# Reshaping a minibinder against 6-carboxy-5,6,7,8-tetrahydropterin synthase

A tryptophan sits among leucines and a tyrosine, ringed by acidic side chains, on a largely helical face of our target, 6-carboxy-5,6,7,8-tetrahydropterin synthase from Lactobacillales. An 81-residue minibinder meets this face with its first and third helices. Every structure and binding effect here comes from computation rather than measurement.

Target sequence: MGEERQYHTYKIKSYVNASHAMRWEDGEGKEHNHTWEIVCEIHSLNDHMIIFNDLENTIKDILNSFAGKFLNTLPYFKDINPTVENVTVWLFDLISPALREEQAKLIRIEVSESPTRAYCISVRDDE

Starting binder: SRIKLRRALVKVLIDNPPEEIEKESEKLEKKLDKEQEKEIKRGGKAGEDVEELRKFAEFYLKMFRASVARVKARAKAERAR

In silico complex, binder last:
Amino acid sequence: MGEERQYHTYKIKSYVNASHAMRWEDGEGKEHNHTWEIVCEIHSLNDHMIIFNDLENTIKDILNSFAGKFLNTLPYFKDINPTVENVTVWLFDLISPALREEQAKLIRIEVSESPTRAYCISVRDDE
Amino acid sequence: SRIKLRRALVKVLIDNPPEEIEKESEKLEKKLDKEQEKEIKRGGKAGEDVEELRKFAEFYLKMFRASVARVKARAKAERAR
Repeated sequence: MGEERQYHTYKIKSYVNASHAMRWEDGEGKEHNHTWEIVCEIHSLNDHMIIFNDLENTIKDILNSFAGKFLNTLPYFKDINPTVENVTVWLFDLISPALREEQAKLIRIEVSESPTRAYCISVRDDE
Repeated sequence: SRIKLRRALVKVLIDNPPEEIEKESEKLEKKLDKEQEKEIKRGGKAGEDVEELRKFAEFYLKMFRASVARVKARAKAERAR
């Protein structure tokens, strides 16, 4: 019972430019461009080593699919406000399965539209 | 390759409204089924590779649809208060 178990993870910071606007009952607000910071904490399944570049390229490939776009124009955000919270959920669901193909698990994602705050999703082991 | 399939799936998810995603995914699945059938008739292992790609596509779309449903339910609950 006293043996320490180590969790080994990879942490990758990625950046993508995209704009968004908040919606209210009386209309759509002003479009704001952000450099979004996306921090992924990743666990290798089956304890084999993964090359950082492979993880980075997988994430970058996904981010490039919407880079430079106005998020409000994406069909996912037609009826969903592109808040930092909703963008974080969306990115988790886009990135998580792609990493599973690399035999890696996305255990935490942090998404920031500004340097002072982030919205975070963590995967817990209680399953 | 799997990279090309992932890019195609992400593009379907980004370029289509939620109500069209199921129809577009069915088209992709049918195309994969046809490719697998051709490879099986030729006895090649490419048929197994296509089946693995089909499973990946189903997993990806399932996760995405669940996310959309959760976000919409939360937004509806917030507006009702």

Each trial mutates the parent, meaning the best binder so far. Mutated residues always belong to the binder, and the partners they touch belong to the target.

## Trial 1: Arg7Tyr + Val10Leu + Phe56Gln

On helix 1, Arg7 forms a salt bridge with Asp61, and Val10 grazes Ile62 and Ser65. On helix 3, Phe56 rests against Glu101. Do these mutations improve on the parent's affinity?

Result: No, predicted affinity is poorer. No reliable bound arrangement emerges, so the cost of losing a charge pair or an aromatic contact remains conjecture.

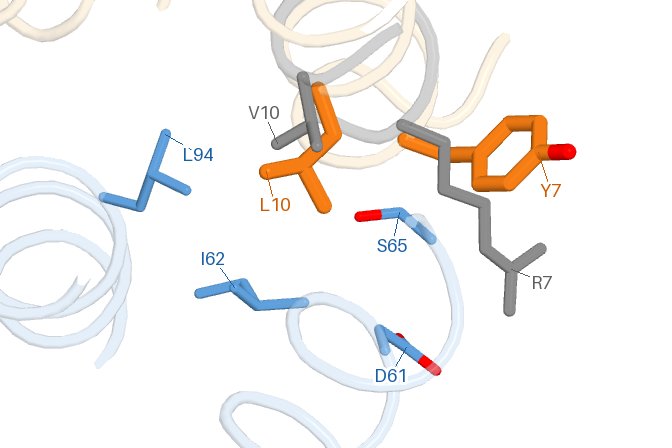
Val10Leu and Arg7Tyr near Asp61, Ile62 and Ser65, with old side chains gray, new ones orange and target residues blue. Here and below, any dashes link polar atoms that lie close in one sampled model; only those that persist from model to model count as bonds in the text.

## Trial 2: Arg2Lys + Ile14Val + Asp15Glu

Along helix 1, Arg2 pairs with Glu101, Ile14 lies against Leu74 and Trp90, and Asp15 skims Lys69 and Pro75. Is the effect on affinity positive, negative or null?

Result: Positive, as modelled, and this becomes the parent. Lys2 keeps the salt bridge, Glu15 stays peripheral, and Val14 retains Leu74 while releasing Trp90. The smaller valine may seat the helix more comfortably, although this trial cannot separate the mutations.

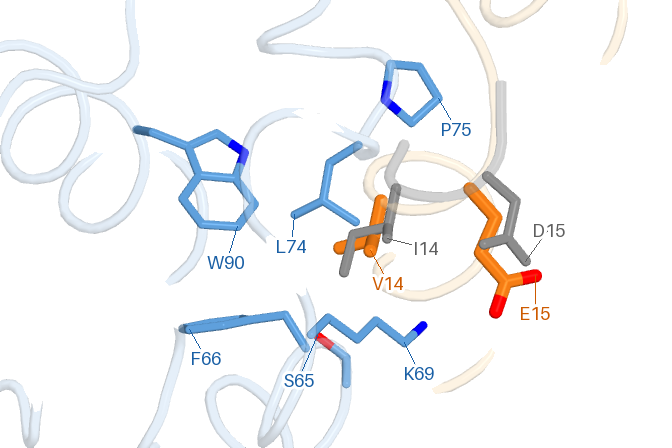
Ile14Val and Asp15Glu beside target Lys69, Leu74, Pro75 and Trp90.

## Trial 3: Arg6Tyr + Tyr60Leu + Phe64Leu

Arg6, on helix 1, bridges to Asp61 and touches Thr58 and Ala98. On helix 3, Tyr60 hydrogen-bonds to the Leu94 backbone, while Phe64 contacts Tyr76, Trp90 and Leu94. Would you rate the set positive, negative or null for affinity?

Result: Strongly negative, the prediction says. The binder cannot be placed with confidence. Leucine offers neither a ring nor a hydroxyl, and tyrosine lacks arginine's charge, so several anchors probably disappear together.

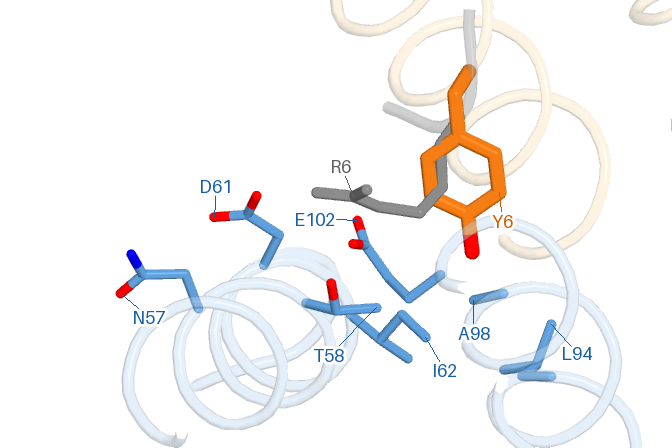
Arg6Tyr among target Thr58, Asp61, Ala98 and Glu102.

## Trial 4: Val71Ala + Lys72Arg

Late in helix 3, Val71 touches Ile80, Asn86 and Val89, and Lys72 leans on Ile80. What do these mutations do to binding?

Result: They strengthen predicted binding, and both carry forward. Ala71 sits against Tyr76 and Ile80, and Arg72 keeps Ile80. Elsewhere, binder Lys2 gains a salt bridge to target Glu102 and binder Val14 reaches target Trp90, suggesting that the whole binder settles a little differently.

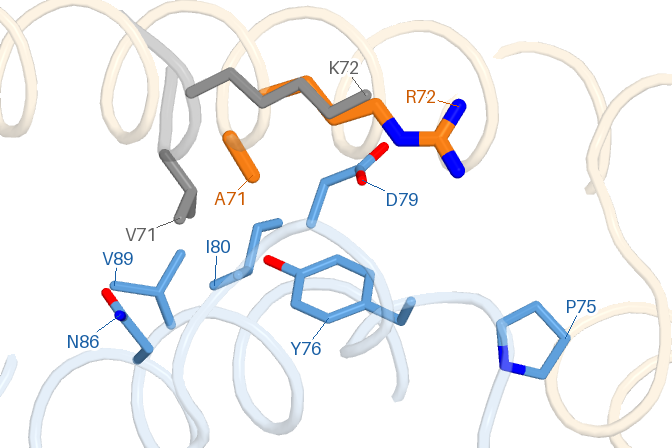
Val71Ala and Lys72Arg with target Tyr76, Ile80, Asn86 and Val89.

## Trial 5: Val14Leu + Phe59Tyr

Val14 nestles against Leu74, Trp90 and Leu94, while Phe59 on helix 3 covers Pro97 and Arg100. Is complex formation favoured or disfavoured by enlarging both?

Result: Disfavoured, in the model. Tyr59 adds a hydrogen bond to Arg100, and Leu14 trades Leu74 for Ser65 and Phe66. However, binder Leu13 loses target Leu94, and binder Lys2 loses target Glu102. The longer leucine may nudge helix 1 out of place.

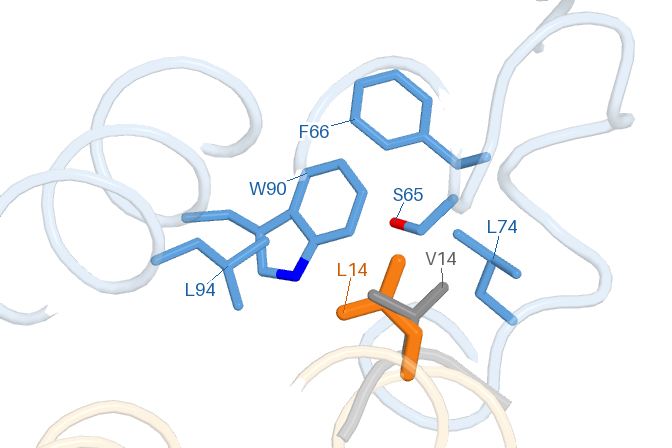
Val14Leu amid target Ser65, Phe66, Leu74, Trp90 and Leu94.

## Trial 6: Val14Ile + Phe56Tyr

Val14 occupies that same hydrophobic patch, and Phe56 lies on Glu101. Does adding a methyl to one and a hydroxyl to the other give better affinity than the parent has?

Result: No, computed affinity is much poorer. Ile14 loses Leu74, Tyr56 adds Pro97, and binder Lys2 parts from target Glu102. Either site may resist extra bulk, though such modest shifts hardly explain so large a drop.

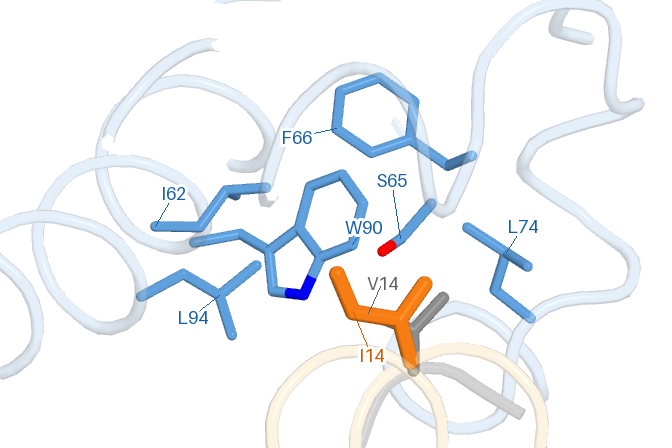
Val14Ile facing target Leu74, Trp90 and Leu94.

## Trial 7: Lys2Asn + Phe64Trp + Arg74Leu

Lys2 touches Glu101 and pairs with Glu102. Phe64 meets Tyr76, Trp90, Asp93 and Leu94, while Arg74 on helix 3 has no lasting partner. Is the effect on affinity positive, negative or null?

Result: Negative, by prediction. Asn2 lets go of the target, Trp64 keeps the same neighbours, and Leu74 remains unengaged. Removing positive charge near an acidic surface is a plausible cost, as is crowding by the larger ring.

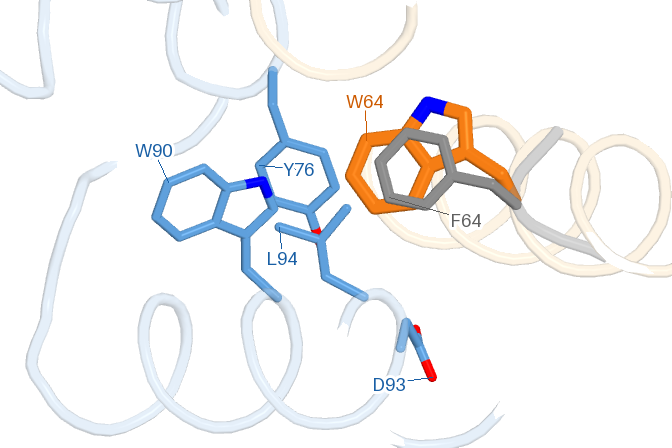
Phe64Trp against target Tyr76, Trp90, Asp93 and Leu94.

## Trial 8: Glu15Tyr + Phe64Ile

In this parent Glu15 forms a salt bridge with Lys69, and Phe64 spans Tyr76, Trp90, Asp93 and Leu94. How would you rate the pair for affinity: positive, negative or null?

Result: Negative, most likely, on the model's evidence. Tyr15 touches Leu74 and hydrogen-bonds to the Ser65 backbone but gives up the salt bridge. Ile64 holds only Leu94, and binder Lys2 loses target Glu102. A branched aliphatic chain probably cannot cover what the flat ring covers.

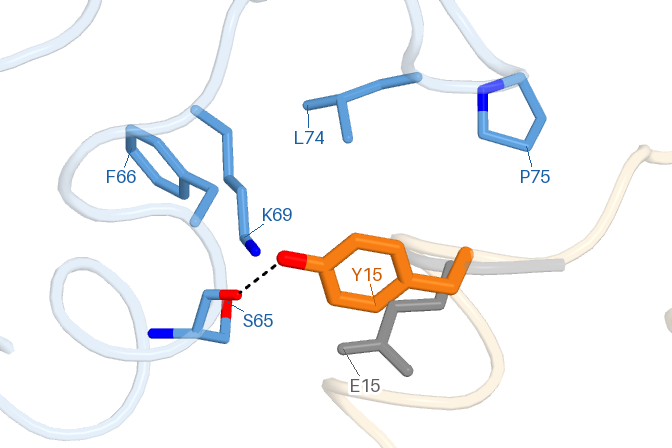
Glu15Tyr near target Ser65, Lys69 and Leu74.

## Trial 9: Val14Met + Phe59Leu + Arg72Gln

Val14 contacts Leu74, Trp90 and Leu94, Phe59 lies over Pro97 and Arg100, and Arg72 touches Ile80. What happens to binding?

Result: Predicted binding weakens sharply, leaving no trustworthy complex to inspect. Methionine may be too long for position 14, but the lost ring and lost charge could matter too.

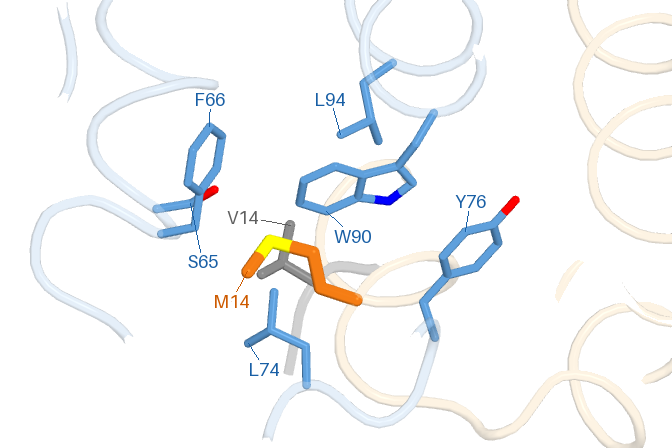
Val14Met with target Phe66, Leu74, Trp90 and Leu94.

## Trial 10: Lys2Arg + Glu15Asp

Lys2 pairs with Glu102 and Glu15 with Lys69. Does restoring the starting residues favour or disfavour complex formation?

Result: Neither; modelled formation is about the same, and the parent stays. Arg2 bridges to Glu101 and Asp15 to Lys69, so either length seems acceptable when charge is preserved. Indirectly, this points to Ile14Val as the useful mutation in trial 2.

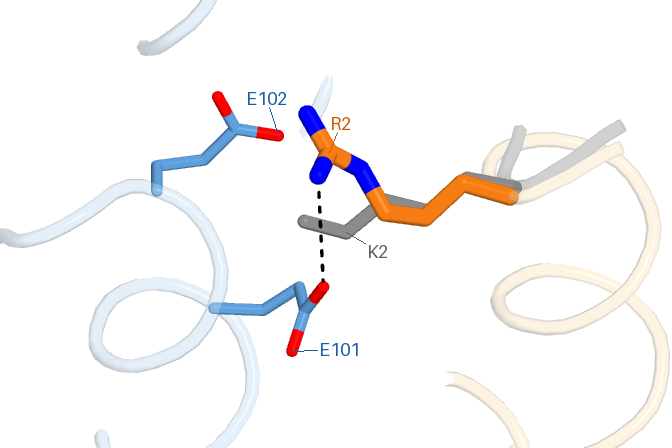
Lys2Arg beside target Glu101 and Glu102.

## Trial 11: Asn16Trp + Phe56Tyr + Ala75Val

Asn16, in the loop after helix 1, brushes Pro75. On helix 3, Phe56 rests on Glu101, and Ala75 scarcely reaches Asp79 and Ile80. Do larger side chains here give better affinity?

Result: No, expected affinity is far poorer. Trp16 remains marginal, Tyr56 adds Pro97, and Val75 meets Ile80. These contacts do not explain the loss, although Phe56Tyr, shared with trial 6, comes under suspicion.

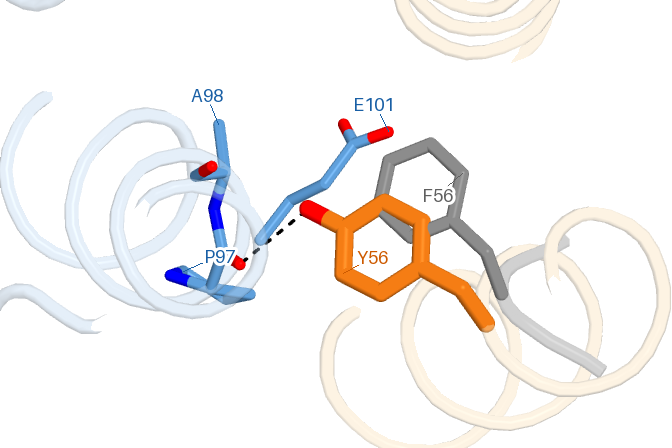
Phe56Tyr over target Pro97, Ala98 and Glu101.

## Trial 12: Arg7Thr + Val68Trp + Ala71Leu

Arg7 bridges to Asp61. On helix 3, Val68 and Ala71 both touch Tyr76, with Ala71 also reaching Ile80. Is the effect on affinity positive, negative or null?

Result: Negative, as computed. Trp68 adds Pro75, Leu71 adds Val89, and binder Arg74 hydrogen-bonds to target Asn86. Yet Thr7 hardly reaches Asp61, and binder Lys2 loses target Glu102. The broken salt bridges may outweigh the added packing.

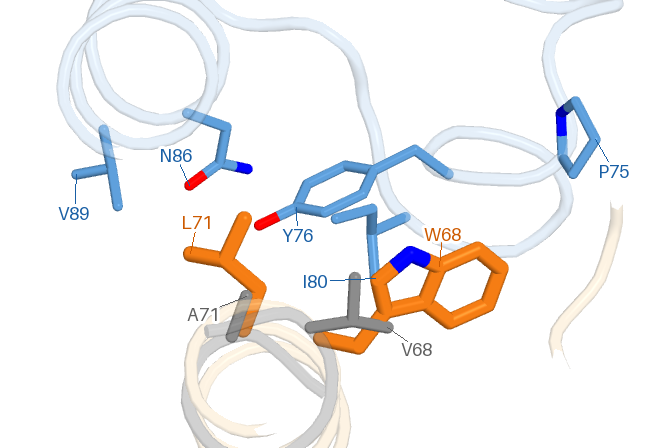
Ala71Leu and Val68Trp near target Pro75, Tyr76, Ile80 and Val89.

## Trial 13: Tyr60Ala + Phe64Glu

Tyr60 hydrogen-bonds to the Leu94 backbone and lies on Pro97 and Ala98. Phe64 sits among Tyr76, Trp90, Asp93 and Leu94. Would you call these mutations positive, negative or null for affinity?

Result: Strongly negative is the prediction, with no dependable placement of the binder. Alanine removes both ring and hydroxyl, while glutamate would bring negative charge into a hydrophobic patch beside target Asp93. Both are plausibly costly.

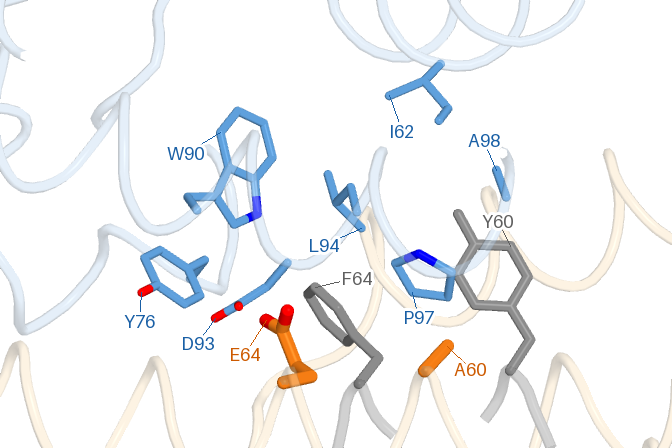
Phe64Glu and Tyr60Ala facing target Tyr76, Trp90, Asp93, Leu94 and Pro97.

## Trial 14: Ile3Arg + Phe56Asp + Arg72Tyr

Ile3 on helix 1 grazes Asp61, Phe56 contacts Glu101, and Arg72 leans on Ile80. What does this combination do to binding?

Result: It weakens modelled binding. Arg3 gains Asn57 and a salt bridge to Asp61, but Asp56 disengages, perhaps repelled by target Glu101. Tyr72 only skims Pro75 and Tyr76, and binder Lys2 loses target Glu102.

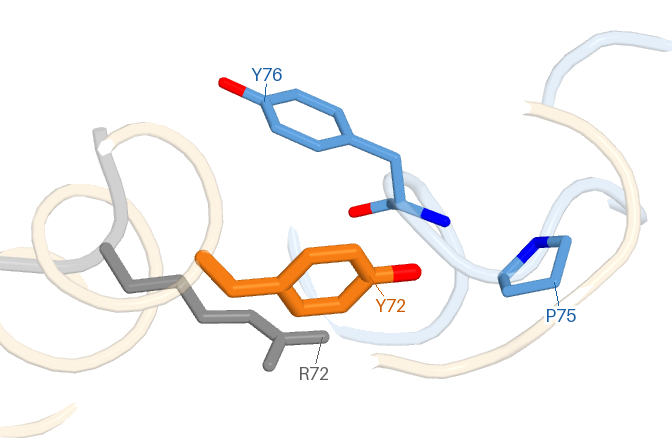
Arg72Tyr near target Pro75 and Tyr76, with the old binder superimposed on the new pose.

## Trial 15: Met63Thr + Ser67Gly

Midway along helix 3, Met63 just reaches Pro97, while Ser67 touches Asp93 and hydrogen-bonds to it. Is complex formation favoured or disfavoured by shrinking both?

Result: Strongly favoured, in the prediction, and this becomes the parent. Thr63 settles onto Pro97, while Gly67 surrenders the hydrogen bond and hardly meets Asp93. Less bulk may let the helices fit together better, despite glycine's usual cost to helix stability. Neither mutation can claim the gain alone.

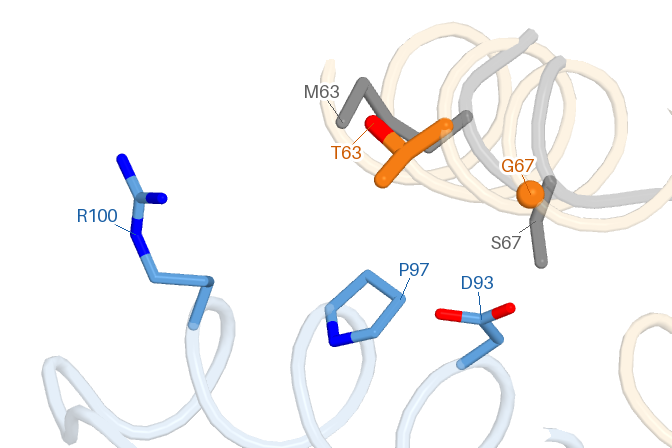
Ser67Gly and Met63Thr opposite target Asp93, Pro97 and Arg100.

## Trial 16: Ala71Leu + Ala75Leu

Ala71 now rests on Tyr76, and Ala75 lies at the fringe of Asp79 and Ile80. Do two leucines give better affinity than the parent has?

Result: No, predicted affinity is about equal, so the alanines stay. Both leucines reach Ile80, and Leu71 adds Val89. Losses elsewhere may cancel this: binder Val14, Glu15 and Arg79 give up interactions with target Trp90, Lys69 and Asp79, respectively.

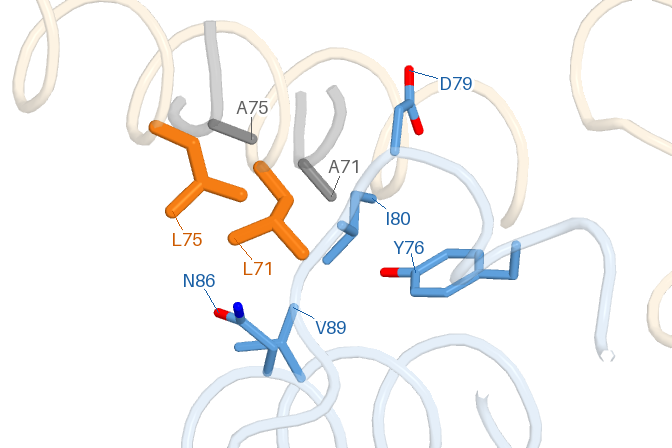
Ala71Leu and Ala75Leu beside target Tyr76, Asp79, Ile80 and Val89.

## Trial 17: Leu9Val + Val12Ile + Glu29Asp

Leu9 and Val12 on helix 1, and Glu29 on helix 2, make no persistent contact with the target. Is the effect on affinity positive, negative or null?

Result: Positive, as modelled, and all three carry forward. The new residues also stay off the interface. Binder Phe64 gains target Tyr76, while binder Arg6, Val14 and Glu15 lose interactions with target Thr58, Trp90 and Lys69. The contacts leave the gain unexplained; a subtle adjustment within the binder is possible.

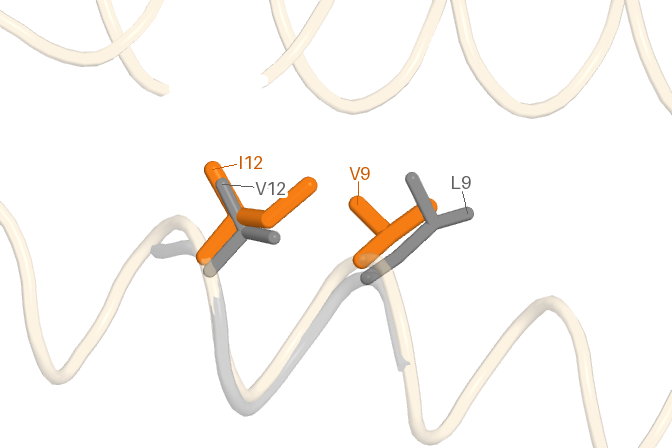
Leu9Val and Val12Ile, with no target residue near enough to show.

## Trial 18: Glu15Met + Thr63Met + Gly67Arg

Glu15 now only brushes Lys69 and Pro75, Thr63 sits on Pro97, and Gly67 grazes Asp93. What is your rating for affinity: positive, negative or null?

Result: Strongly negative, according to the model. Met15 meets Lys69, Met63 keeps Pro97, and Arg67 bridges to Asp93, but binder Arg70 loses its own bridge to that aspartate. Together with trial 15, this suggests there is little room around positions 63 and 67.

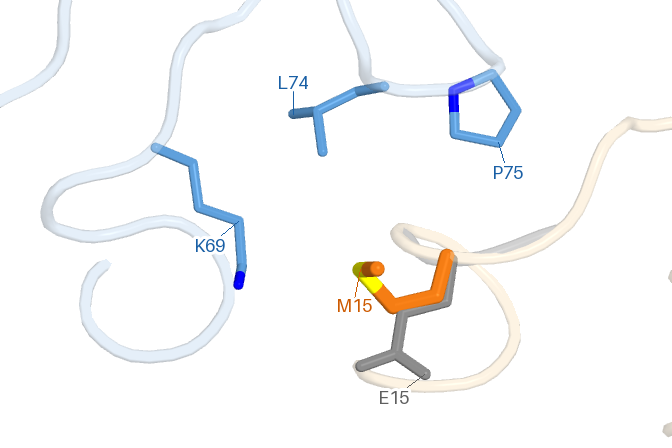
Glu15Met near target Lys69, Leu74 and Pro75.

## Trial 19: Leu53Gln + Leu61Val

Neither of these helix 3 leucines engages the target consistently. What does replacing them do to binding?

Result: Nothing notable; computed binding holds steady, and the parent stays. Binder Arg6 regains its hydrogen bond to target Thr58, and binder Val14 regains target Trp90. Gln53 and Val61 remain off the interface, which probably explains the tolerance.

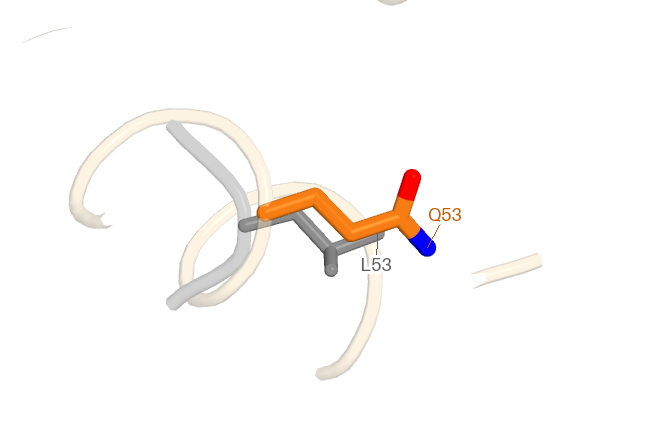
Leu53Gln, with no target residue within drawing distance.

## The resulting binder

The best design overall comes from trial 17, with predicted binding far better than the starting binder's. It carries Arg2Lys + Leu9Val + Val12Ile + Ile14Val + Asp15Glu + Glu29Asp + Met63Thr + Ser67Gly + Val71Ala + Lys72Arg.

Final binder: SKIKLRRAVVKILVENPPEEIEKESEKLDKKLDKEQEKEIKRGGKAGEDVEELRKFAEFYLKTFRAGVARARARAKAERAR

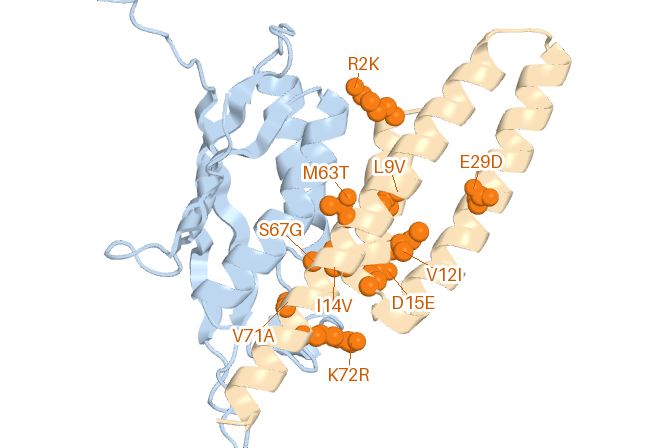
The whole final complex, with the target pale blue, the binder pale orange and side chains that differ from the start as orange spheres.

## What this target wants

The predictions favour an aromatic stripe along binder helix 3. Phe64 covers target Tyr76, Trp90 and Leu94, Tyr60 hydrogen-bonds to the target's Leu94 backbone, and Phe56 and Phe59 extend the contact across target Pro97 to Glu101. Every trial that alters one of these rings fares worse, though always with other mutations present.

Beside the rings, the predictions favour compact binder residues: valine at 14, and threonine at 63 together with glycine at 67. Positions 71 and 75 accept a pair of alanines or of leucines.

Around the rim, they favour positive charge, with binder Lys2, Arg6, Arg7, Arg70 and Arg72 facing target Glu102, Asp61, Asp93 and Asp79. Arginine appears to serve equally at position 2.

The modelled outcomes argue against acidic replacements for the rings, against stripping charge from the rim, and against extra bulk at position 14 or the 63 and 67 pair. They also caution against trusting a new hydrogen bond or salt bridge before checking what the rest of the interface gives up for it.